# Fitting a minibinder to a Phytophthora GCR1-like domain

An arginine-rich surface is an awkward thing to bind. Its charged side chains are comfortable in water, and a binder that covers them has to replace that water with suitable partners. Our site, on a transcription activator GCR1-like domain-containing protein from Phytophthora, poses this problem, with threonines and a few greasy side chains mixed in among the charges.

The target sequence: MLSKRPKDLYELWGEYEFGLNGLKPAKEFTAAERGANKFAYTRRKVFWDVVSAFVRTGFTSDVAIDKIYAAYGRQLSVTRILTALRTDKHQGGHPSLRL

The starting design, a helical minibinder of 94 residues: SDEELSRRLIRAISEVLGLDDKQREIAAEAYRAFFEENGSPEEAAADVAEFFYEEGSIDEGQAIRLFERFIEIDPESRELRRRYRRFLRRIRRR

Folding the sequences together gives this model.
Amino acid sequence: MLSKRPKDLYELWGEYEFGLNGLKPAKEFTAAERGANKFAYTRRKVFWDVVSAFVRTGFTSDVAIDKIYAAYGRQLSVTRILTALRTDKHQGGHPSLRL
Amino acid sequence: SDEELSRRLIRAISEVLGLDDKQREIAAEAYRAFFEENGSPEEAAADVAEFFYEEGSIDEGQAIRLFERFIEIDPESRELRRRYRRFLRRIRRR
Repeated sequence: MLSKRPKDLYELWGEYEFGLNGLKPAKEFTAAERGANKFAYTRRKVFWDVVSAFVRTGFTSDVAIDKIYAAYGRQLSVTRILTALRTDKHQGGHPSLRL
Repeated sequence: SDEELSRRLIRAISEVLGLDDKQREIAAEAYRAFFEENGSPEEAAADVAEFFYEEGSIDEGQAIRLFERFIEIDPESRELRRRYRRFLRRIRRR
């Protein structure tokens, strides 16, 4: 349903918007499909929501992802960045990512 | 081995939280999902504790007991100690 290990944030966003490796876009998941992948989906949703907020404001997704990488560092794995986003969300989000 | 460490960490989650069979399966599913993404038993365990705390499924005392139990199981893990310290700092800011 969801990819196992997206290699970077650009691929992770592609999973949401277009689908990855023949899977359907995560944005099109039904409630049942989200429930079947509940934990992975919920963790990735933190990232998808941040990019989506930037896009609604008028940025491209690539620029939004670049801002996330600038905030946390491109050396961090996808999983580490997801963890950092989730932790910072409790404090209103990373300062450079607030809209 | 990662398999043995994972089994001990999952059991600890169930024991500390007093989970019934259905809840045990849910916790194990969460652990496995996070382990698959991380490739690390210690990170998966910490993720489960923090995830359940953040969604409101467990309180801060329960999360603290989980971290303490994980550290008892793997006392040499720098990752578990780092995650625990970071968790404690976060709840003190509330």

Every structure and binding effect here is computed, not measured. Swaps are always in the binder, and each variant is built on and compared with the best design so far. At first that is the starting design, which cannot be placed on the target with any certainty.

1. The interaction made by the Glu29Phe/Glu43Val variant is predicted to lose strength against the starting design. Acids on helices 2 and 3 become hydrophobic, which may be a poor trade near a basic surface, but there is no dependable binding position to check this against.

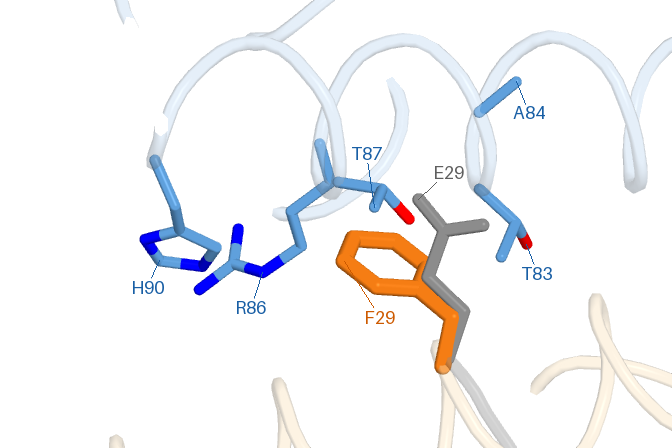
Glu29Phe near target Thr83, Arg86, Thr87 and His90, with the old binder overlaid on the new pose (old side chain gray, new one orange, target residues blue). Each close-up shows one of several predicted models, with close polar atoms joined by dashes; only those that persist from model to model count as bonds in the text.

2. The Ala33Val/Asn38Tyr variant's predicted affinity is roughly maintained. The model does now settle on a position for helix 2: Val33 rests against target Phe39 and Ala40, while Tyr38 lies along Thr79 and Arg80 and hydrogen-bonds to Thr83. These plausible contacts bring no clear gain, so the pair is dropped.

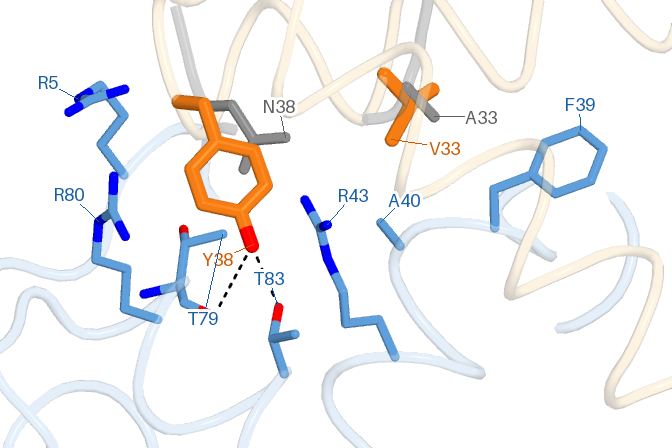
Ala33Val and Asn38Tyr with target Phe39, Ala40, Thr79, Arg80 and Thr83.

3. Once Glu50Lys is made, the binder is expected to grip the target more loosely. The placement is uncertain before and after, but reversing a charge on helix 3 could well add repulsion from the target's arginines.

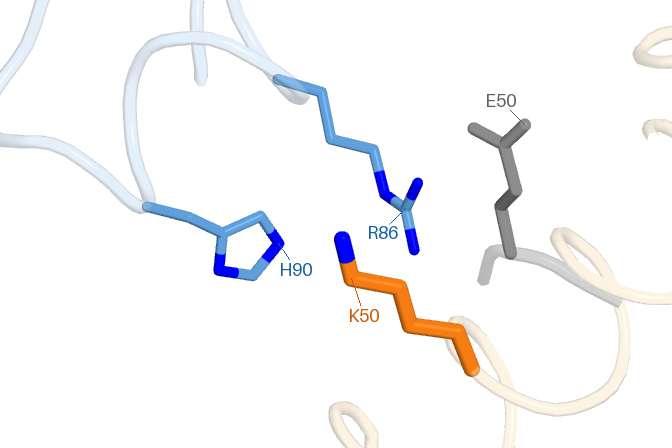
Glu50Lys with target Arg86 and His90.

4. The predicted effect of Glu29Arg/Glu37Val is that binding gets weaker. Helix 2 loses two acids and gains a base. Charge is again a suspect, though no reliable contacts are available to confirm it.

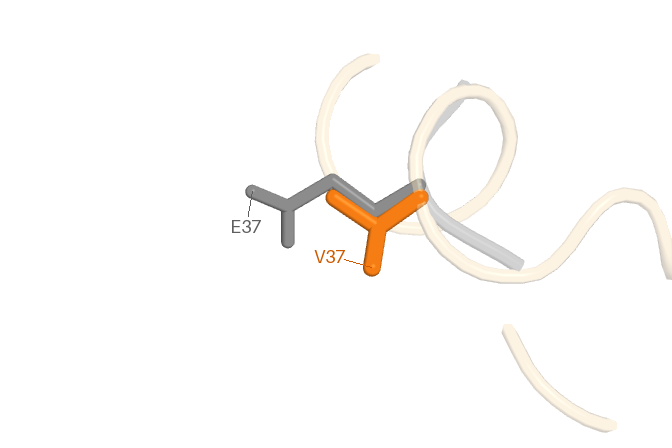
Glu37Val, with the old binder overlaid on the new pose and no target residue close enough to draw.

5. With Glu37Gln/Glu54Asp, the modelled binder appears to bind less tightly. One swap neutralizes an acid on helix 2 and the other shortens an acid on helix 3. The complex remains ill defined, and either could be responsible.

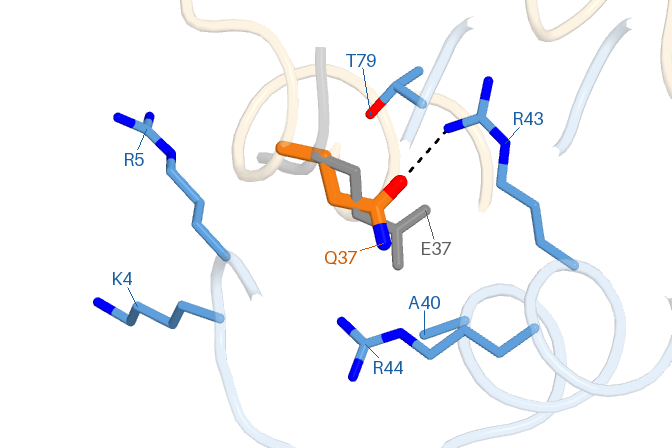
Glu37Gln with target Lys4, Arg5, Arg43 and Arg44.

6. The interaction made by the Glu29Leu/Arg82Gln variant keeps about the same predicted strength. Removing an acid from helix 2 and a base from helix 5 preserves the net charge. The binder still has no settled position, and the starting design stays.

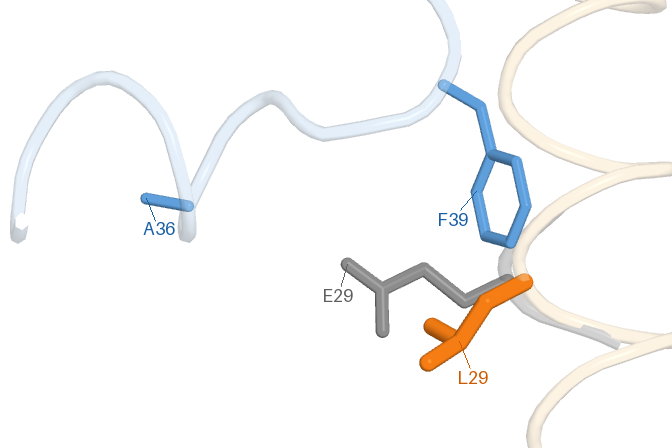
Glu29Leu with target Ala36 and Phe39.

7. The Ile26Gly/Glu37Asn variant's computed affinity decreases. Glycine tends to destabilize a helix, and asparagine removes the charge at position 37. Either could hurt helix 2, and the uncertain placement cannot tell us which.

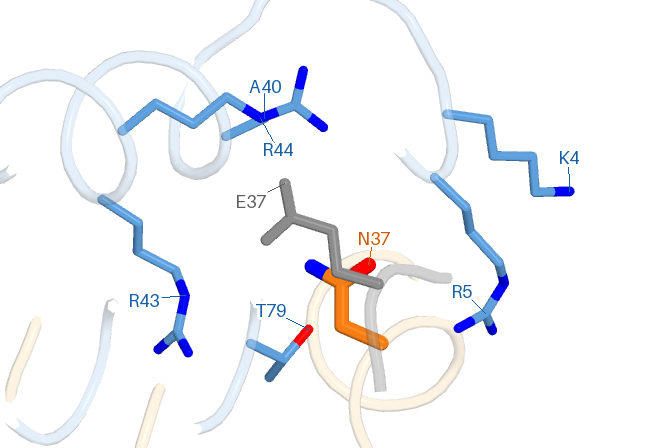
Glu37Asn with target Lys4, Arg5, Arg43 and Arg44.

8. Once Glu50Gln/Glu54Ala is made, the binder is predicted to grip about as tightly as before, and the pair is not kept. No trustworthy contacts emerge. Still, helix 3 sheds two acids without evident cost, which hints that Lys50 suffered from its positive charge more than from the missing glutamate.

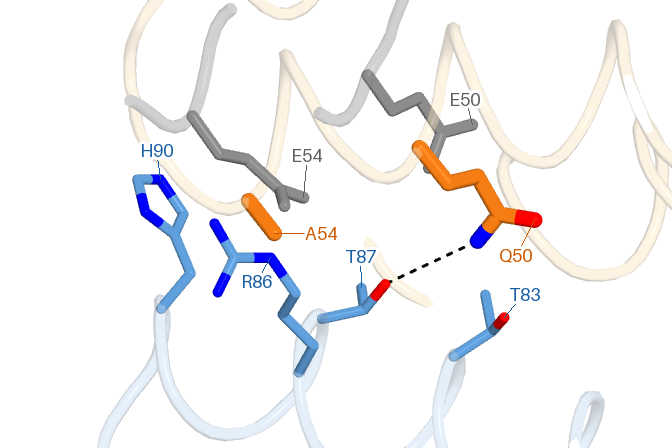
Glu50Gln and Glu54Ala with target Thr83, Arg86, Thr87 and His90.

9. The predicted effect of Ala33Gly is weaker binding. Losing the methyl group could make helix 2 floppier or remove a little packing surface, although the binder's position is too doubtful to say.

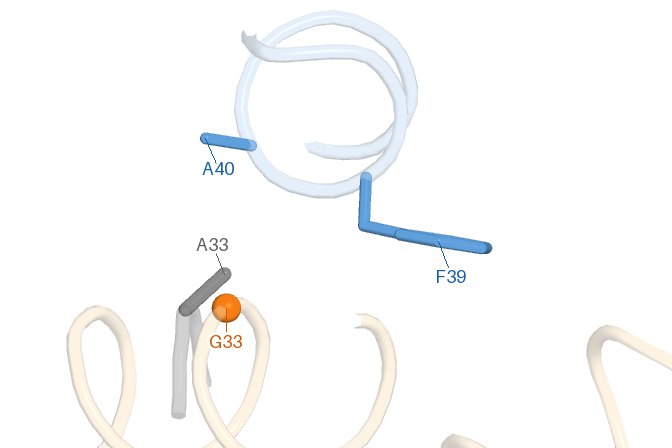
Ala33Gly with target Phe39 and Ala40.

10. With Ala30Ile/Asn38Thr, the binder appears in the model to hold the target less tightly. Both new residues on helix 2 branch close to the backbone, a shape that helices tend to disfavor. No firm contacts support a more specific explanation.

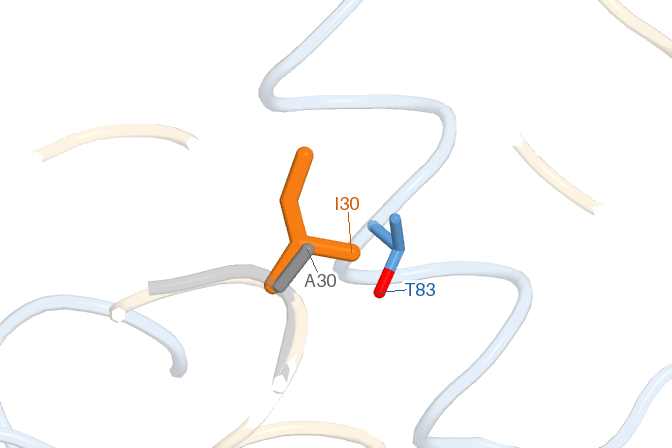
Ala30Ile near target Thr83, with the old binder overlaid on the new pose.

11. The interaction made by the Glu54Tyr variant is predicted to keep roughly the strength of the starting design. Where the glutamate had no definable partners, Tyr54 sits against target Thr87 and His90, with a backbone hydrogen bond to the latter. This patch seems to accept a large uncharged residue, but the swap offers no clear advantage and is set aside.

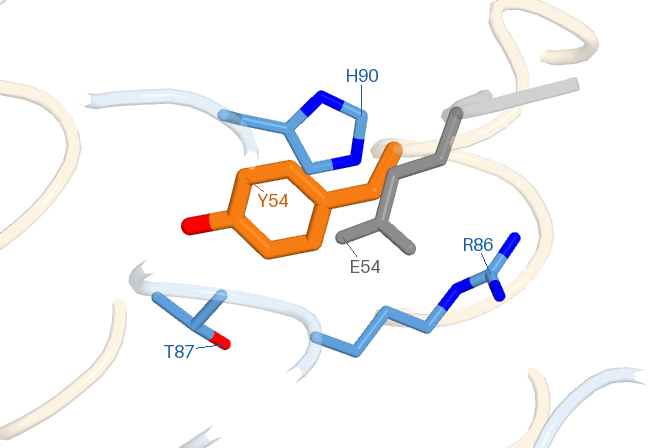
Glu54Tyr with target Arg86, Thr87 and His90.

12. The Glu37Asp/Glu54Asn variant's predicted affinity falls, and its placement stays unresolved. Aspartate keeps the charge at position 37 on a shorter arm, so reach may matter there, though Asn54 could equally be the cause.

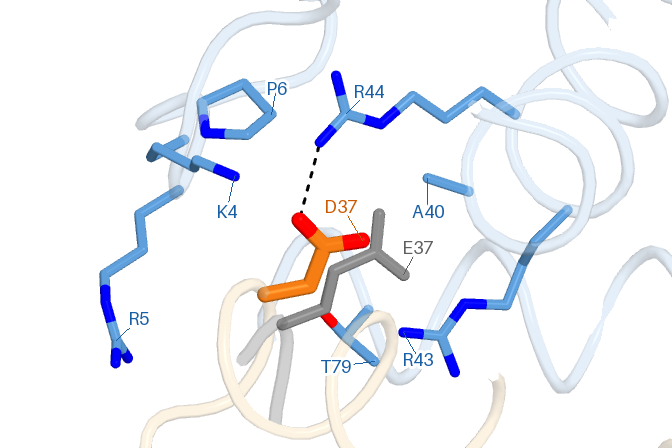
Glu37Asp with target Lys4, Arg5, Arg43 and Arg44.

13. Once Ala30Val/Arg90Lys is made, the binder is expected to hold on more loosely. Helix 2 gains bulk, while helix 5 trades one base for another. This is the second setback involving a branched residue at position 30, but neither came alone or with usable contacts.

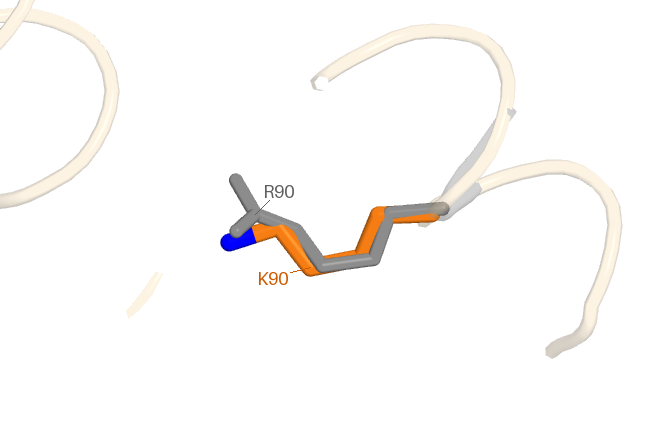
Arg90Lys, with the old binder overlaid on the new pose and no target residue close enough to draw.

14. The expected effect of Arg83Gln is that binding gets stronger. The binder now takes up a defined position, with Gln83 on helix 5 lying against target Arg80 and hydrogen-bonding to it. An arginine here would presumably repel Arg80, whereas a neutral amide can accept a hydrogen bond from it. This variant becomes the best design so far.

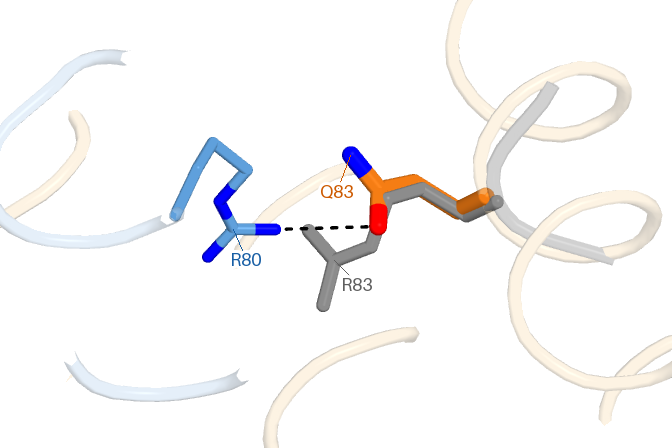
Arg83Gln with target Arg80, the old binder overlaid on the new pose.

15. With Ala33Val, the modelled binder appears to bind just as tightly as the best design so far. Ala33 only grazes target Phe39, while valine nestles against both Phe39 and Ala40, and binder Glu50 also settles against target Thr83. As in variant 2, the added contact brings no clear benefit, so alanine stays.

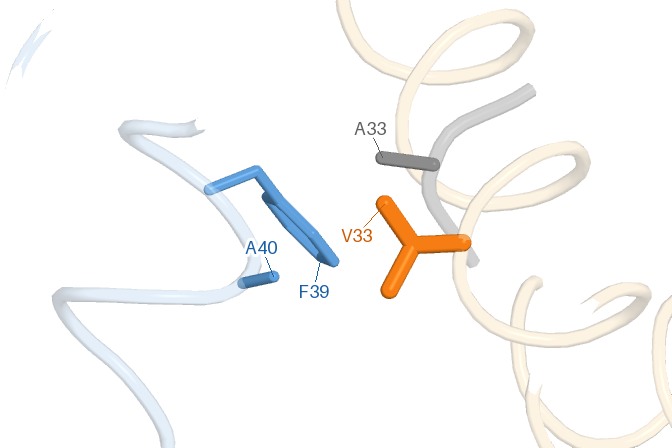
Ala33Val with target Phe39 and Ala40.

16. The interaction made by the Glu50Lys/Glu55Gln variant is predicted to lose a great deal of strength. Beforehand, Glu50 brushes target Thr83 and Arg86, and Glu55 brushes Arg86. Afterwards the binder can no longer be placed reliably. Making helix 3 more positive beside Arg86 is a likely cause, consistent with variant 3, though Gln55 may contribute.

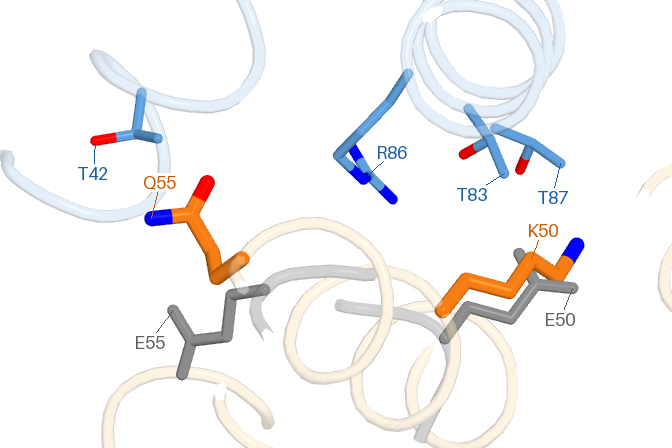
Glu50Lys and Glu55Gln with target Thr42, Thr83, Arg86 and Thr87.

17. The Ala27Val/Glu54Ile variant's computed affinity increases. Position 27 on helix 2 makes no lasting target contact with either residue. Glu54 had hydrogen-bonded to target Thr87 and His90, and Ile54 replaces those bonds with packing against Arg86, Thr87 and His90. New hydrogen bonds also form from binder Asn38, Asp47 and Glu50 to target Arg80, Thr83 and Thr87, respectively. Helix 3 may simply seat better with a nonpolar residue here, but a contribution from Val27 cannot be excluded. Both swaps are carried forward.

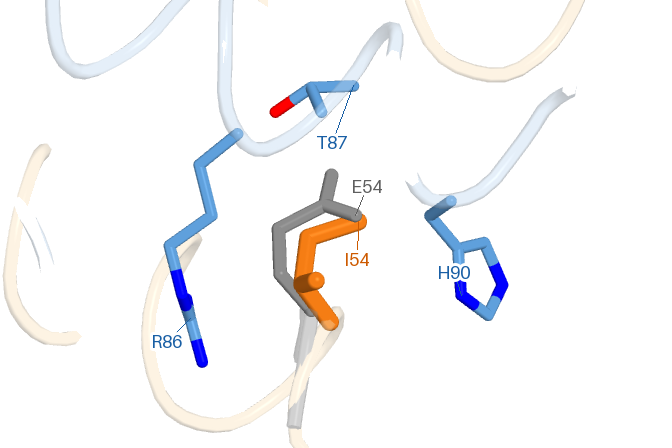
Glu54Ile with target Arg86, Thr87 and His90.

18. Once Glu29Asp/Asn38Ser is made, the binder is predicted to grip far more tightly than the best design so far. Both side chains on helix 2 get shorter. Glu29 had leaned on target Phe39, which Asp29 hardly reaches, and Ser38 keeps the contact with Thr79 but gives up asparagine's hydrogen bonds to Thr79 and Arg80. These local losses do not explain the gain. Elsewhere, binder Arg93 forms a salt bridge with target Asp88, so the smaller residues may let the whole binder settle differently. Both swaps are kept, with neither singled out for credit.

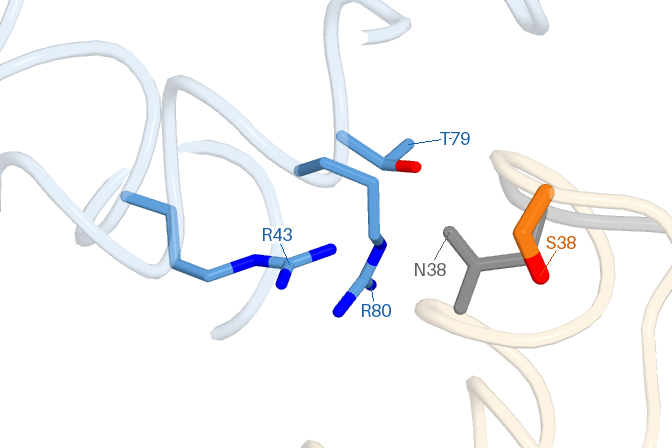
Asn38Ser with target Arg43, Thr79 and Arg80.

19. The computed effect of Glu37Met is that binding gets much weaker. Glu37 forms salt bridges with target Arg43 and Arg44. Methionine instead touches Pro6, Val78 and Leu82, with a backbone hydrogen bond to Arg5. The wider interface shifts too: binder Ile26 meets target Phe39 and binder Glu79 pairs with target Arg80, while binder Arg90 leaves Ala84 and its like-charged neighbor Arg80, and Ile91 loses its bond to target Gln91. The new contacts apparently cannot repay the lost salt bridges, and the swap is rejected.

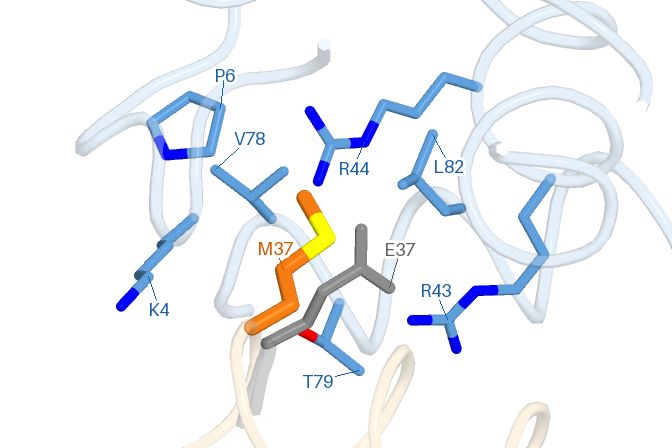
Glu37Met with target Pro6, Arg43, Arg44, Val78 and Leu82.

The best design overall is variant 18, carrying Ala27Val/Glu29Asp/Asn38Ser/Glu54Ile/Arg83Gln. It is predicted to bind far more strongly than the start, through a well-defined interface.

Its sequence: SDEELSRRLIRAISEVLGLDDKQREIVADAYRAFFEESGSPEEAAADVAEFFYIEGSIDEGQAIRLFERFIEIDPESRELRRQYRRFLRRIRRR

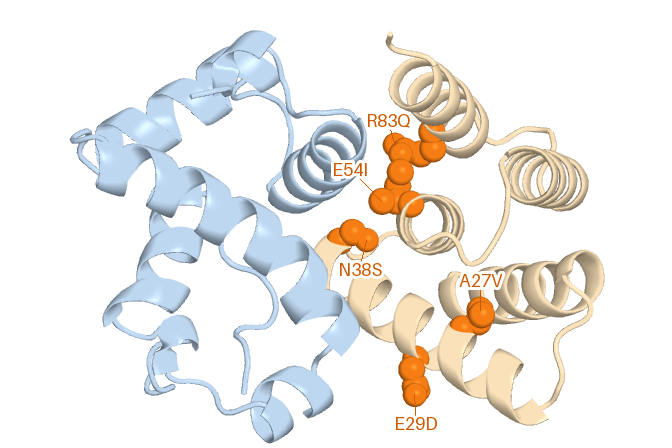
The final complex, with the target pale blue, the binder pale orange and the side chains that differ from the start as orange spheres.

What does this target want? The predictions favor acids that meet its arginines: binder Glu37 against Arg43 and Arg44, Asp47 against Arg43 and Arg80, and Glu43 against Arg80. Every variant that replaced Glu37 was predicted to bind less well, although only methionine was tried alone. Neutral Gln83 suits the spot beside target Arg80, Glu50 hydrogen-bonds to target Thr87, and Arg93 answers the target's Asp88.

Nonpolar side chains supply much of the rest. Binder Ala30, Phe34, Phe51 and Phe52 gather around target Phe39, and Ile54 covers the Arg86, Thr87 and His90 patch. Short residues at 29 and 38 are favored as a pair.

The predictions argue against lysine at 50, arginine at 83, glycine at 33 and, more tentatively, branched residues at 30. Positive charge is not ruled out everywhere, since binder Arg90 remains near target Arg80 while resting on Ala84 and Thr87. Finally, they favor matching charge and fit over simply adding contacts: extra bulk at 33 brings no clear gain, and new greasy contacts at 37 do not replace a well-placed acid.